Side-chain swaps in a minibinder against a betaproteobacterial peptidoglycan endopeptidase

A binder for this site on a peptidoglycan endopeptidase from Betaproteobacteria had to cover a chemically mixed surface: a helix exposing leucines and a glycine, bordered by loop backbone and by acidic and basic side chains. Shielding nonpolar groups from water generally helps association, whereas burying polar groups without partners opposes it.

The target sequence was: MKRCGIAMLILLLSACATPGRQETSATAGLTGTAPATPGAGQEFALRALGFVGVPYRWGGTSPDSGFDCSGLIRYVYEQMTGRALPYNAYGLARIGDTIDTAELQPGDLVFFNTLREPFSHVGIYLGDSRFLHAPSRGSKVQISDMNNRYWNERYNGARRLPI

The starting 93-residue minibinder was: SSRDFFRDVIAATLRLIREVNRDPDARKRIEREGEREFTLPNGTVGKHYAEDNGLTLVLRLRSPDGRTTVRQEFRYNRDGRLRDLKFRRRVRQ

Structure prediction before any mutation:
Amino acid sequence: MKRCGIAMLILLLSACATPGRQETSATAGLTGTAPATPGAGQEFALRALGFVGVPYRWGGTSPDSGFDCSGLIRYVYEQMTGRALPYNAYGLARIGDTIDTAELQPGDLVFFNTLREPFSHVGIYLGDSRFLHAPSRGSKVQISDMNNRYWNERYNGARRLPI
Amino acid sequence: SSRDFFRDVIAATLRLIREVNRDPDARKRIEREGEREFTLPNGTVGKHYAEDNGLTLVLRLRSPDGRTTVRQEFRYNRDGRLRDLKFRRRVRQ
């Protein structure tokens, strides 16, 4: 295939959906201990909450184009910290500290198996068993309940990003 | 408590965002009506207002003990889509 801007745009959209596009070196910079700043997780969650109602778009990474599940998280985190994140939920599941359900705090990433693959969907925990996400085509950024049977049955764990 | 305050911030944010998403004229109306103060049942005090011809929407909240404030500034494109959000949190001793 000849190199052109269209091919690069197609690869970028595919990379948002394909777990193999993120290099381990990018995620290595994001692994480690929980953030030291009190309330940073709350800030992350509240920044993301502002995008409720933005349409879902597969491979979407901006409020103008729409978001997919990881695109929402990437946009907000990069705006807040200036640091890049992996392009998909699987990549996000490999960074930060693993968090037990009993220790969830606002701003933690919560993961679900919605595509027959572990860590195929991600949202931002808000407290009280609620999470913010861009769930699927035809939907919009919204809040869902982890105690709902669909989400409860698919839960894959949680990660705390370094902020 | 700080958990109760954060719940209030979420609830107030959602109420405001849903209002402005439902009605494309809401932000300009909020600007015309001026700053609006409200108090939530557990004593959280909030204010919201808009400026810059509805392109900037501000929500500010203070915890019941007065020690924690949160300010959210929502910035919109001229076509009415949310572009950016600035967030400030202050905790006093």
């Amino acid at each position: 295939m000849k190199r052109c801007g269209i091919a690069m745009l197609i690869l970028l959209l595919s990379a948002c959906a394909t777990p193999g596009r993120q290099e381990t070196s990018a995620t290595a910079g994001l692994t480690g201990t929980a953030p030291a700043t009190p309330g940073a997780g709350q800030e992350f969650a509240l920044r993301a909450l502002g995008f409720v109602g933005v349409p879902y778009r597969w491979g979407g990474t901006s409020p103008d184009s729409g978001f997919d599940c990881s695109g929402l998280i990437r946009y907000v985190y990069e705006q807040m910290t200036g640091r890049a994140l992996p392009y998909n939920a699987y990549g996000l599941a490999r960074i930060g500290d693993t968090i037990d359900t009993a220790e969830l705090q606002p701003g933690d990433l919560v993961f679900f198996n919605t595509l027959r693959e572990p860590f195929s969907h991600v949202g931002i925990y808000l407290g009280d068993s609620r999470f913010l996400h861009a769930p699927s085509r035809g939907s919009k950024v919204q809040i869902s309940d982890m105690n709902n049977r669909y989400w409860n049955e698919r839960y894959n764990g949680a990660r705390r990003l370094p902020i | 408590s700080s958990r109760d305050f954060f719940r209030d911030v979420i609830a107030a944010t959602l109420r405001l965002i849903r209002e402005v998403n439902r009605d494309p004229d809401a932000r300009k109306r909020i600007e015309r009506e001026g700053e609006r103060e409200f108090t939530l049942p557990n004593g959280t005090v909030g204010k919201h207002y808009a400026e810059d011809n509805g392109l900037t929407l501000v929500l500010r909240l203070r915890s019941p003990d007065g020690r924690t404030t949160v300010r959210q500034e929502f910035r919109y494109n001229r076509d009415g889509r949310l572009r950016d959000l600035k967030f400030r949190r202050r905790v006093r001793q």

Nothing was tested at the bench, and all structures and binding effects described here were computed. The binder met the target with its first helix, the edge of its sheet and a loop between its fourth and fifth strands. Each round applied one or two swaps to the working design, meaning the best variant up to that point, and was judged against it.

Round 1 combined F6L in the binder's first helix with L85I in its fifth strand, and the pair was predicted to be strongly deleterious. L6 touched target Q42, L46 and P106, as the phenylalanine had. Position 85 gave up its contact and backbone hydrogen bond with target R47 and lay against G50 and F51 as the binder shifted. Either the lost ring or the β-branched isoleucine could have disturbed the fit, and neither swap was kept.

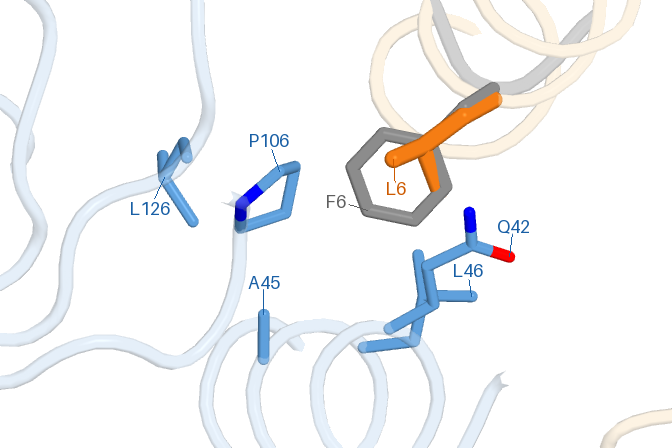
Binder F6L beside target Q42, A45, L46, P106 and L126, with the old side chain gray, the new one orange and target residues blue. In every panel, a dashed line is a polar contact in that particular model; the text goes by what most predictions agree on, which may be fewer bonds.

In round 2, F87N in the fifth strand was computed to be unfavorable. Asparagine still reached target E43 and L46, but the backbone hydrogen bond between binder L85 and target R47 disappeared. A small polar amide was probably a poorer cover for the target leucine than a phenyl ring, and the binder retained F87.

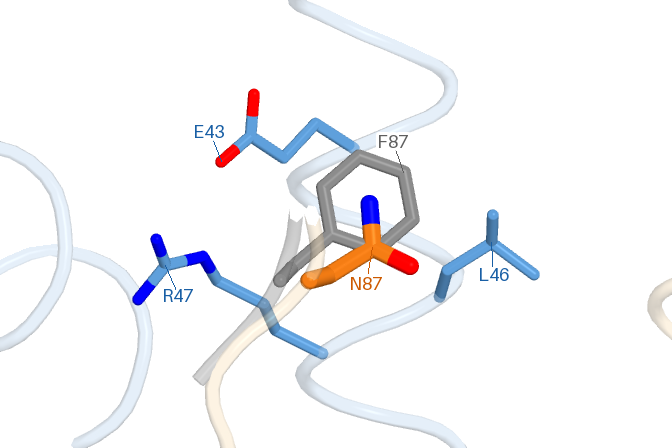
Binder F87N with target E43, L46 and R47.

Round 3 tried R89S, farther along that strand, which was predicted to be neutral. Arginine had only grazed target P38, G39 and Q42, and serine made no lasting contact, so there was apparently little to lose. The working design did not change.

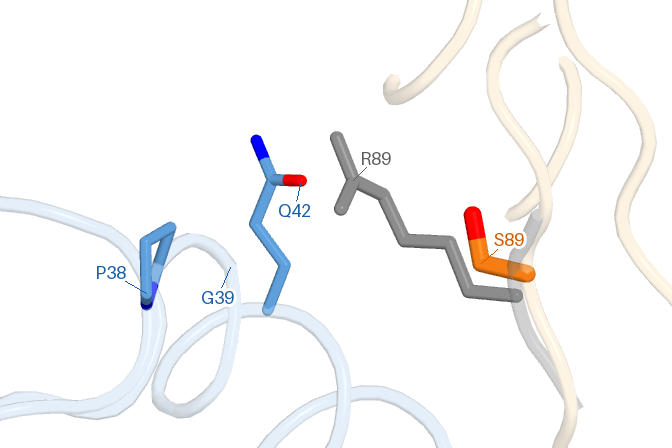
Binder R89S near target P38, G39 and Q42.

With Q72N in the fourth strand, in round 4, the modelled interaction got weaker, and the swap was dropped. Both amides merely brushed target L46, although binder I10 exchanged its contact with target L126 for one with L46. These small differences did not clearly explain the loss.

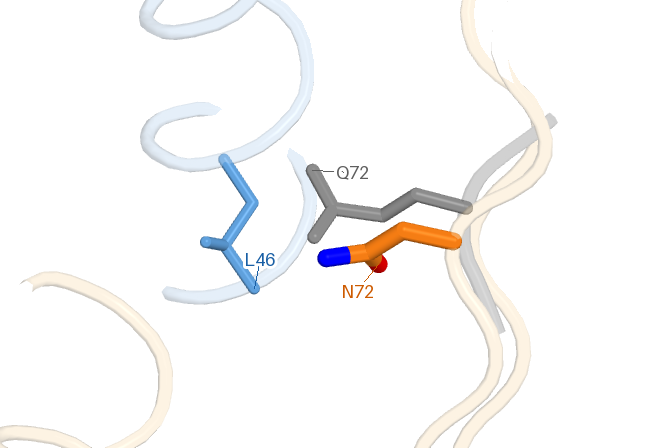
Binder Q72N next to target L46.

Round 5 introduced A11D in the first helix and was computed to be favorable. Alanine had no consistent partner, whereas aspartate formed a salt bridge with target R130. The gain plausibly came from pairing opposite charges at the rim of the interface, where both could remain partly hydrated. This variant became the working design.

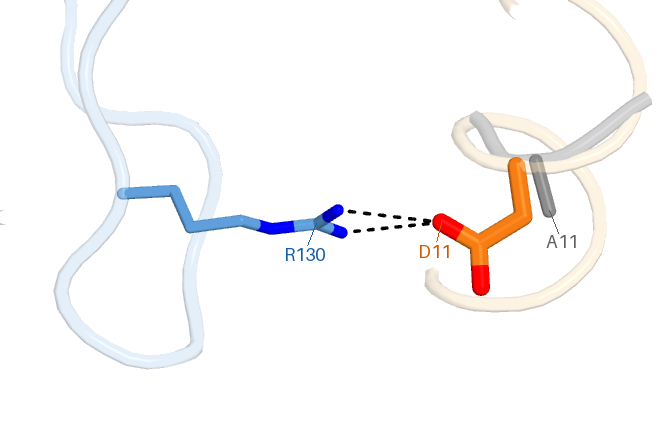
Binder A11D and target R130.

The loop swap L82N, in round 6, left the modelled interaction essentially unchanged and was not adopted. Leucine had rested against target G50 and F51, while asparagine only skimmed P63, and binder I17 also lost touch with target G50. The contacts did not reveal why losing this packing cost so little.

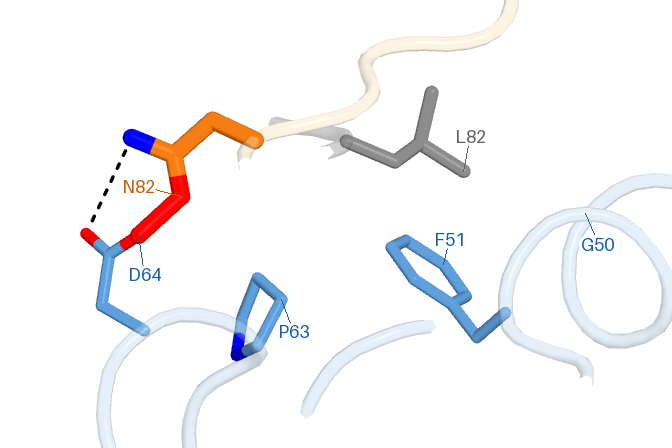
Binder L82N with target G50, F51, P63 and D64.

In round 7, I10V in the first helix was predicted to be beneficial. In the working design, isoleucine had touched target L46 and L49, and valine kept only L49. Since a contact was lost, the advantage may have been one of fit, with the smaller nonpolar side chain letting the two helices settle together more easily. V10 was carried forward with D11.

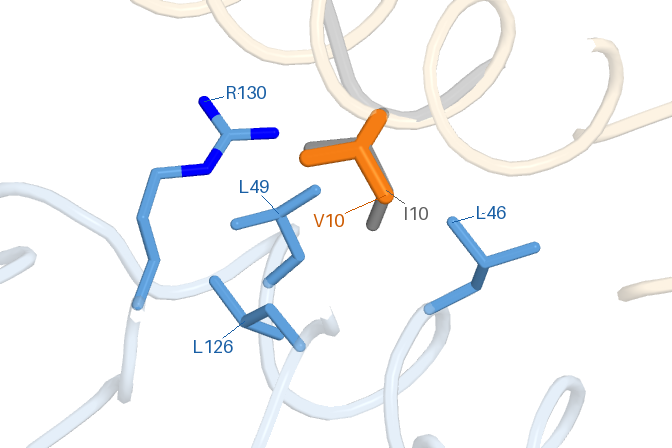
Binder I10V among target L46, L49, L126 and R130.

Round 8 tested F6R, which weakened the modelled interaction. Phenylalanine had nestled among target Q42, L46 and P106. Arginine instead hydrogen-bonded to the backbone of target G50 and V52, with the binder docked in a different way. This suggested that the original, largely nonpolar niche did not suit a charged group, and F6 stayed in the binder.

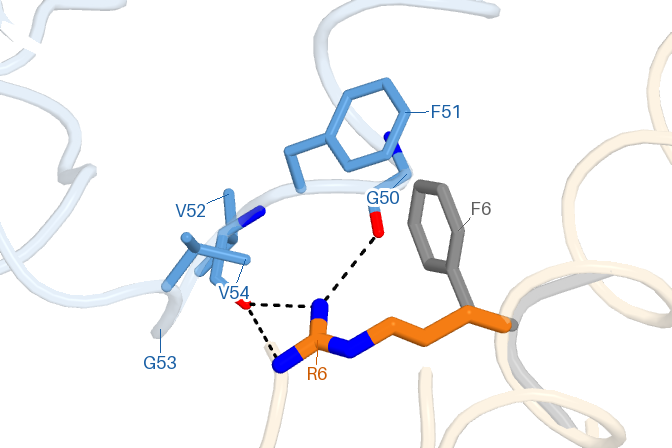
Binder F6R, with the old binder overlaid on the new pose, beside target G50, F51, V52, G53 and V54.

For round 9, the first-helix swap I17Y was computed to be highly unfavorable and was discarded. Isoleucine had covered target G50 and V52, whereas tyrosine lay over V52 and G53. Binder N21 lost its hydrogen bond to the target V52 backbone, and binder R7 and L82 lost packing, although F6 and F74 gained some. The ring was probably too bulky for such a close approach to the target's main chain.

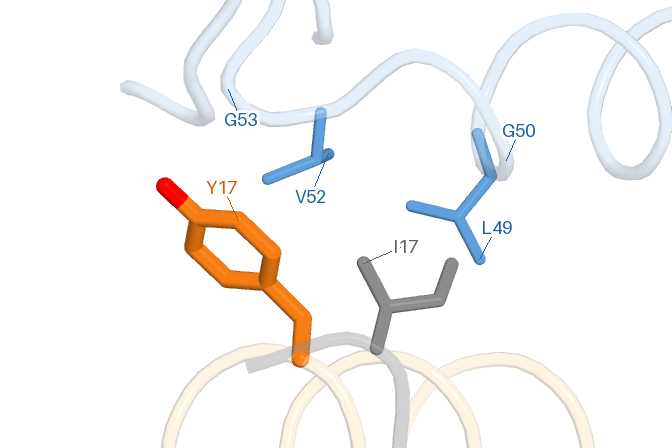
Binder I17Y against target L49, G50, V52 and G53.

Round 10 paired V9T with I17L, both in the first helix, and the modelled interaction got stronger. Threonine, similar in shape to valine, preserved the contact with target L46, while leucine kept target G50 and released V52. Binder F6 gained target A45 and L126, and binder F74 came to rest on target G50. The binder's D11 salt bridge was lost, as was the packing of its R7 and L82 against target D128 and G50, respectively. Better seating of the two rings may have outweighed those losses, but neither swap could be credited alone. Both entered the working design.

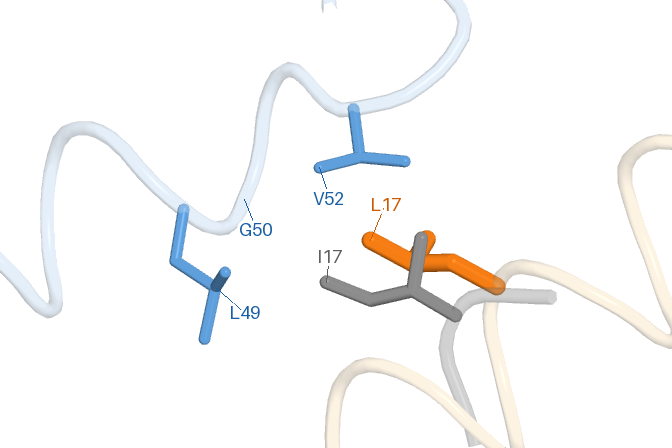
Binder I17L against target L49, G50 and V52.

In round 11, R83E and F87D in the fifth strand were together predicted to be strongly deleterious. Arginine had just grazed target P63, and E83 made a backbone hydrogen bond to target Y75. Phenylalanine had by now spanned target E43, L46 and R47, of which aspartate retained only L46, and neighboring contacts rearranged. A carboxylate beside a leucine and near a glutamate was a likely liability, in line with round 2, although R83E may have contributed. Both were rejected.

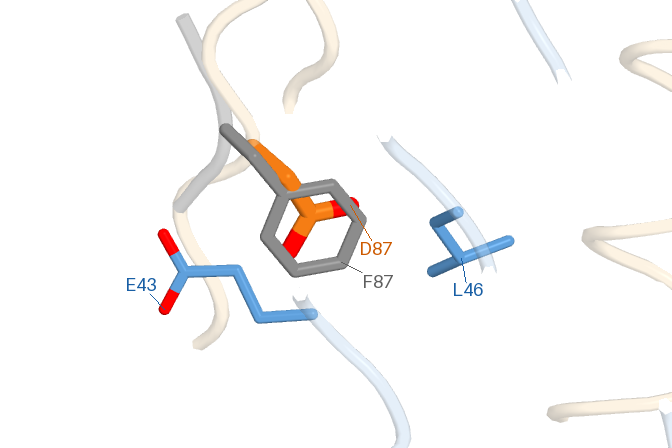
Binder F87D, with the old binder overlaid on the new pose, near target E43 and L46.

Round 12 made F74S in the fourth strand and R81N in the following loop, and the modelled interaction became much weaker. Serine did not reach target G50, which the ring had covered. Asparagine scarcely met target D64, with which arginine had formed a salt bridge and a hydrogen bond to the backbone, and binder N77 lost its own hydrogen bond to that aspartate. Nonpolar and polar contacts vanished together, so their costs could not be separated. The working design stood.

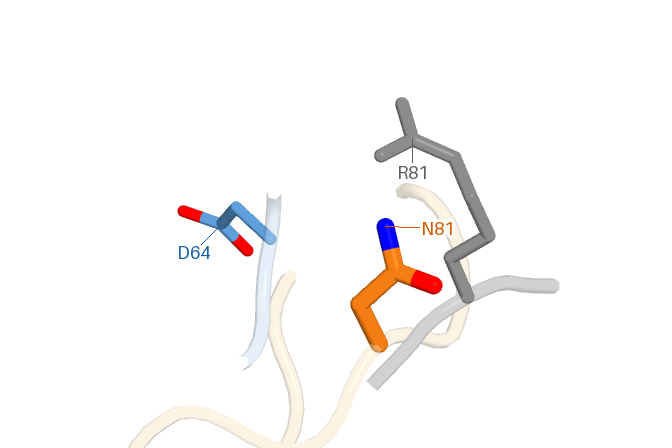
Binder R81N and target D64.

R3E, near the start of the first helix, was predicted to be neutral in round 13 and was not retained. Both side chains made only glancing contact with target Q42. Tolerance of a charge reversal suggested a position facing mostly solvent.

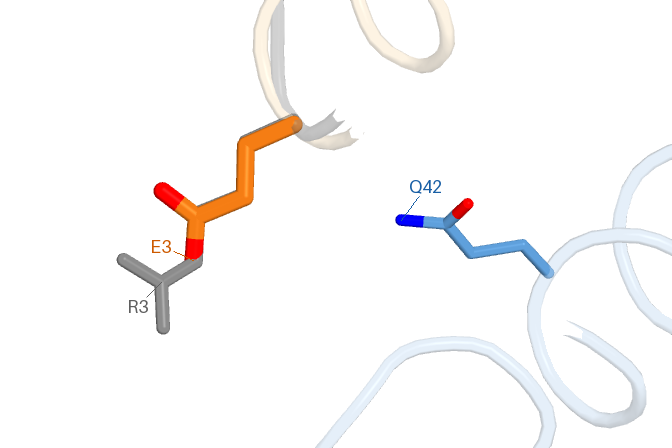
Binder R3E near target Q42.

In round 14, the first-helix swap N21Q was computed to be unfavorable. Either amide hydrogen-bonded to the backbone of target V52, and the salt bridge from binder D11 to target R130 returned, so the contacts offered no direct explanation. The longer, more flexible glutamine may have made the same bond at greater cost. Asparagine was kept.

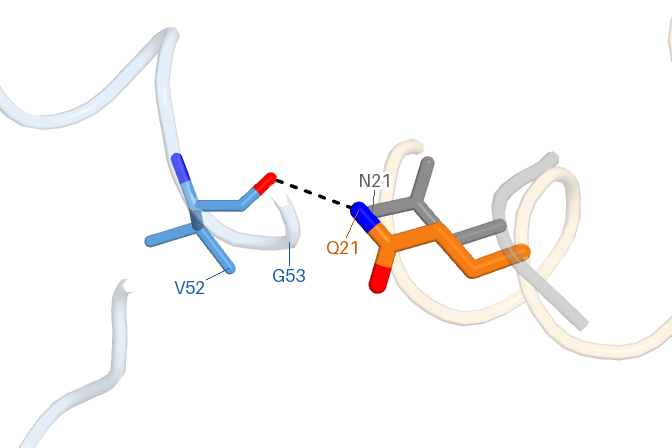
Binder N21Q beside target V52 and G53.

Round 15 placed T13W in the middle of the same helix and gave a weaker modelled interaction. Tryptophan leaned on target L49 just as threonine had, and binder D11 again paired with target R130. The indole found no additional partner and may simply have crowded the space between the helices, so the binder kept T13.

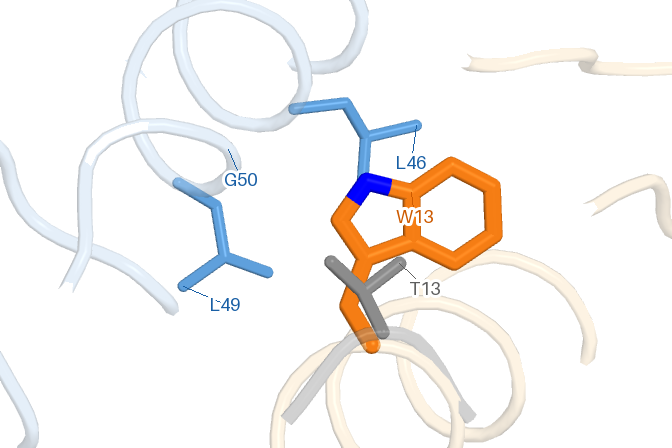
Binder T13W with target L46, L49 and G50.

In round 16, F74Q was predicted to be severely deleterious and was set aside. Glutamine made no sustained contact where the ring had covered target G50, and binder L82 parted from target V54. Glycine leaves the main chain exposed, offering a shallow surface that a flat ring can cover well. This single swap supported such a role for binder F74 and suggested that losing the ring had also mattered in round 12.

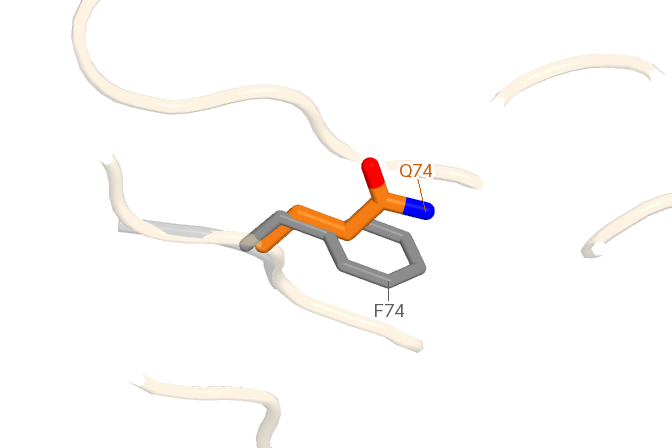
Binder F74Q, with the old binder overlaid on the new pose and no target residue near enough to be drawn.

Round 17 examined R89L, for which no appreciable change was computed. Arginine now lay against target E43, and leucine kept that contact while adding target P38. As with serine in round 3, this peripheral strand position seemed indifferent to its side chain, and the swap was not carried forward.

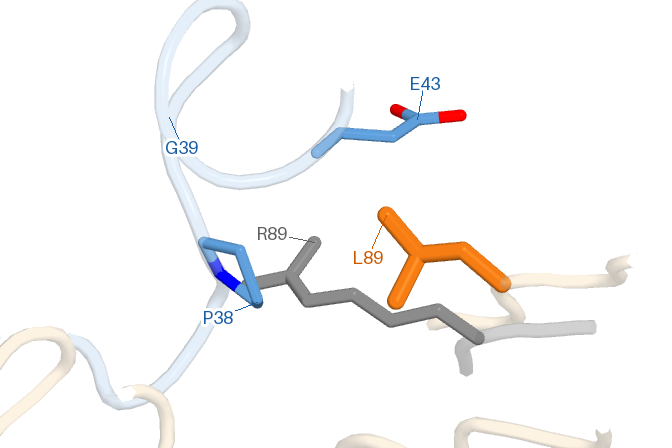
Binder R89L near target P38, G39 and E43.

In round 18, F87M was computed to be unfavorable. Methionine preserved the contacts with target E43, L46 and R47 and added a backbone hydrogen bond to R47. Binder Q72 also gained a hydrogen bond to the target L46 backbone, and binder D11 regained its salt bridge. The added bonds did not translate into a benefit, perhaps because a flexible thioether could not replace the broad, rigid face of phenylalanine. The swap was dropped.

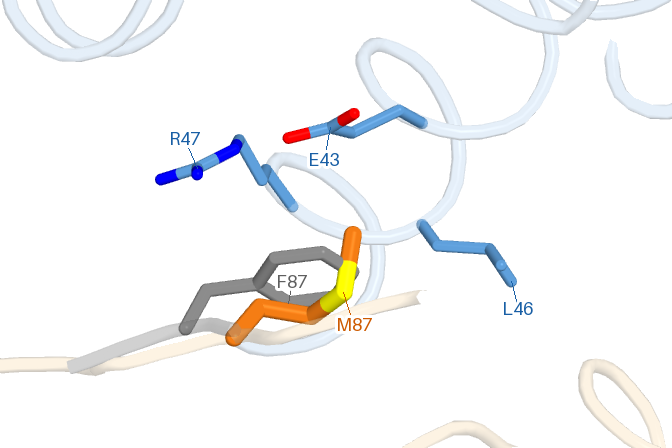
Binder F87M with target E43, L46 and R47.

The best design overall was the one from round 10, carrying V9T, I10V, A11D and I17L. It was predicted to be far more favorable than the starting design, and its interface was modelled with confidence.

Its sequence was: SSRDFFRDTVDATLRLLREVNRDPDARKRIEREGEREFTLPNGTVGKHYAEDNGLTLVLRLRSPDGRTTVRQEFRYNRDGRLRDLKFRRRVRQ

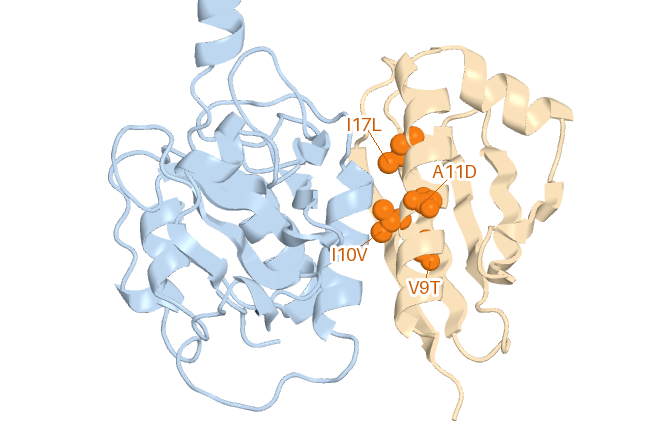
The whole final complex, with the target pale blue, the binder pale orange and the side chains that differ from the start as orange spheres.

Taken together, the predictions favored a binder that covered the target helix around L46, L49 and G50 with three phenylalanines: F6 between target Q42, L46 and P106, F74 over target G50, and F87 across target E43, L46 and R47. Every variant that replaced one of these rings fared worse. Along the binder's first helix, modest side chains were preferred, with V10 and T13 against target L49 and with T9 and L17, tested only as a pair, against target L46 and G50. Binder L14 and L85 completed the nonpolar face, although neither was varied alone.

Around that core, the predictions favored binder N21 for the hydrogen bond to the target V52 backbone, and glutamine over asparagine at binder position 72. The best design also paired its N77 and R81 with target D64 and its R7 with target D128, though their individual value was not established. Aspartate was preferred to alanine at binder position 11, but its salt bridge to target R130 was absent from the best design and present in several poorer ones. Binder positions 3, 82 and 89 tolerated the swaps tried. The predictions argued against polar, charged or flexible replacements for the three rings, against large aromatics at binder positions 13 and 17, and against assuming that an extra contact meant a better fit.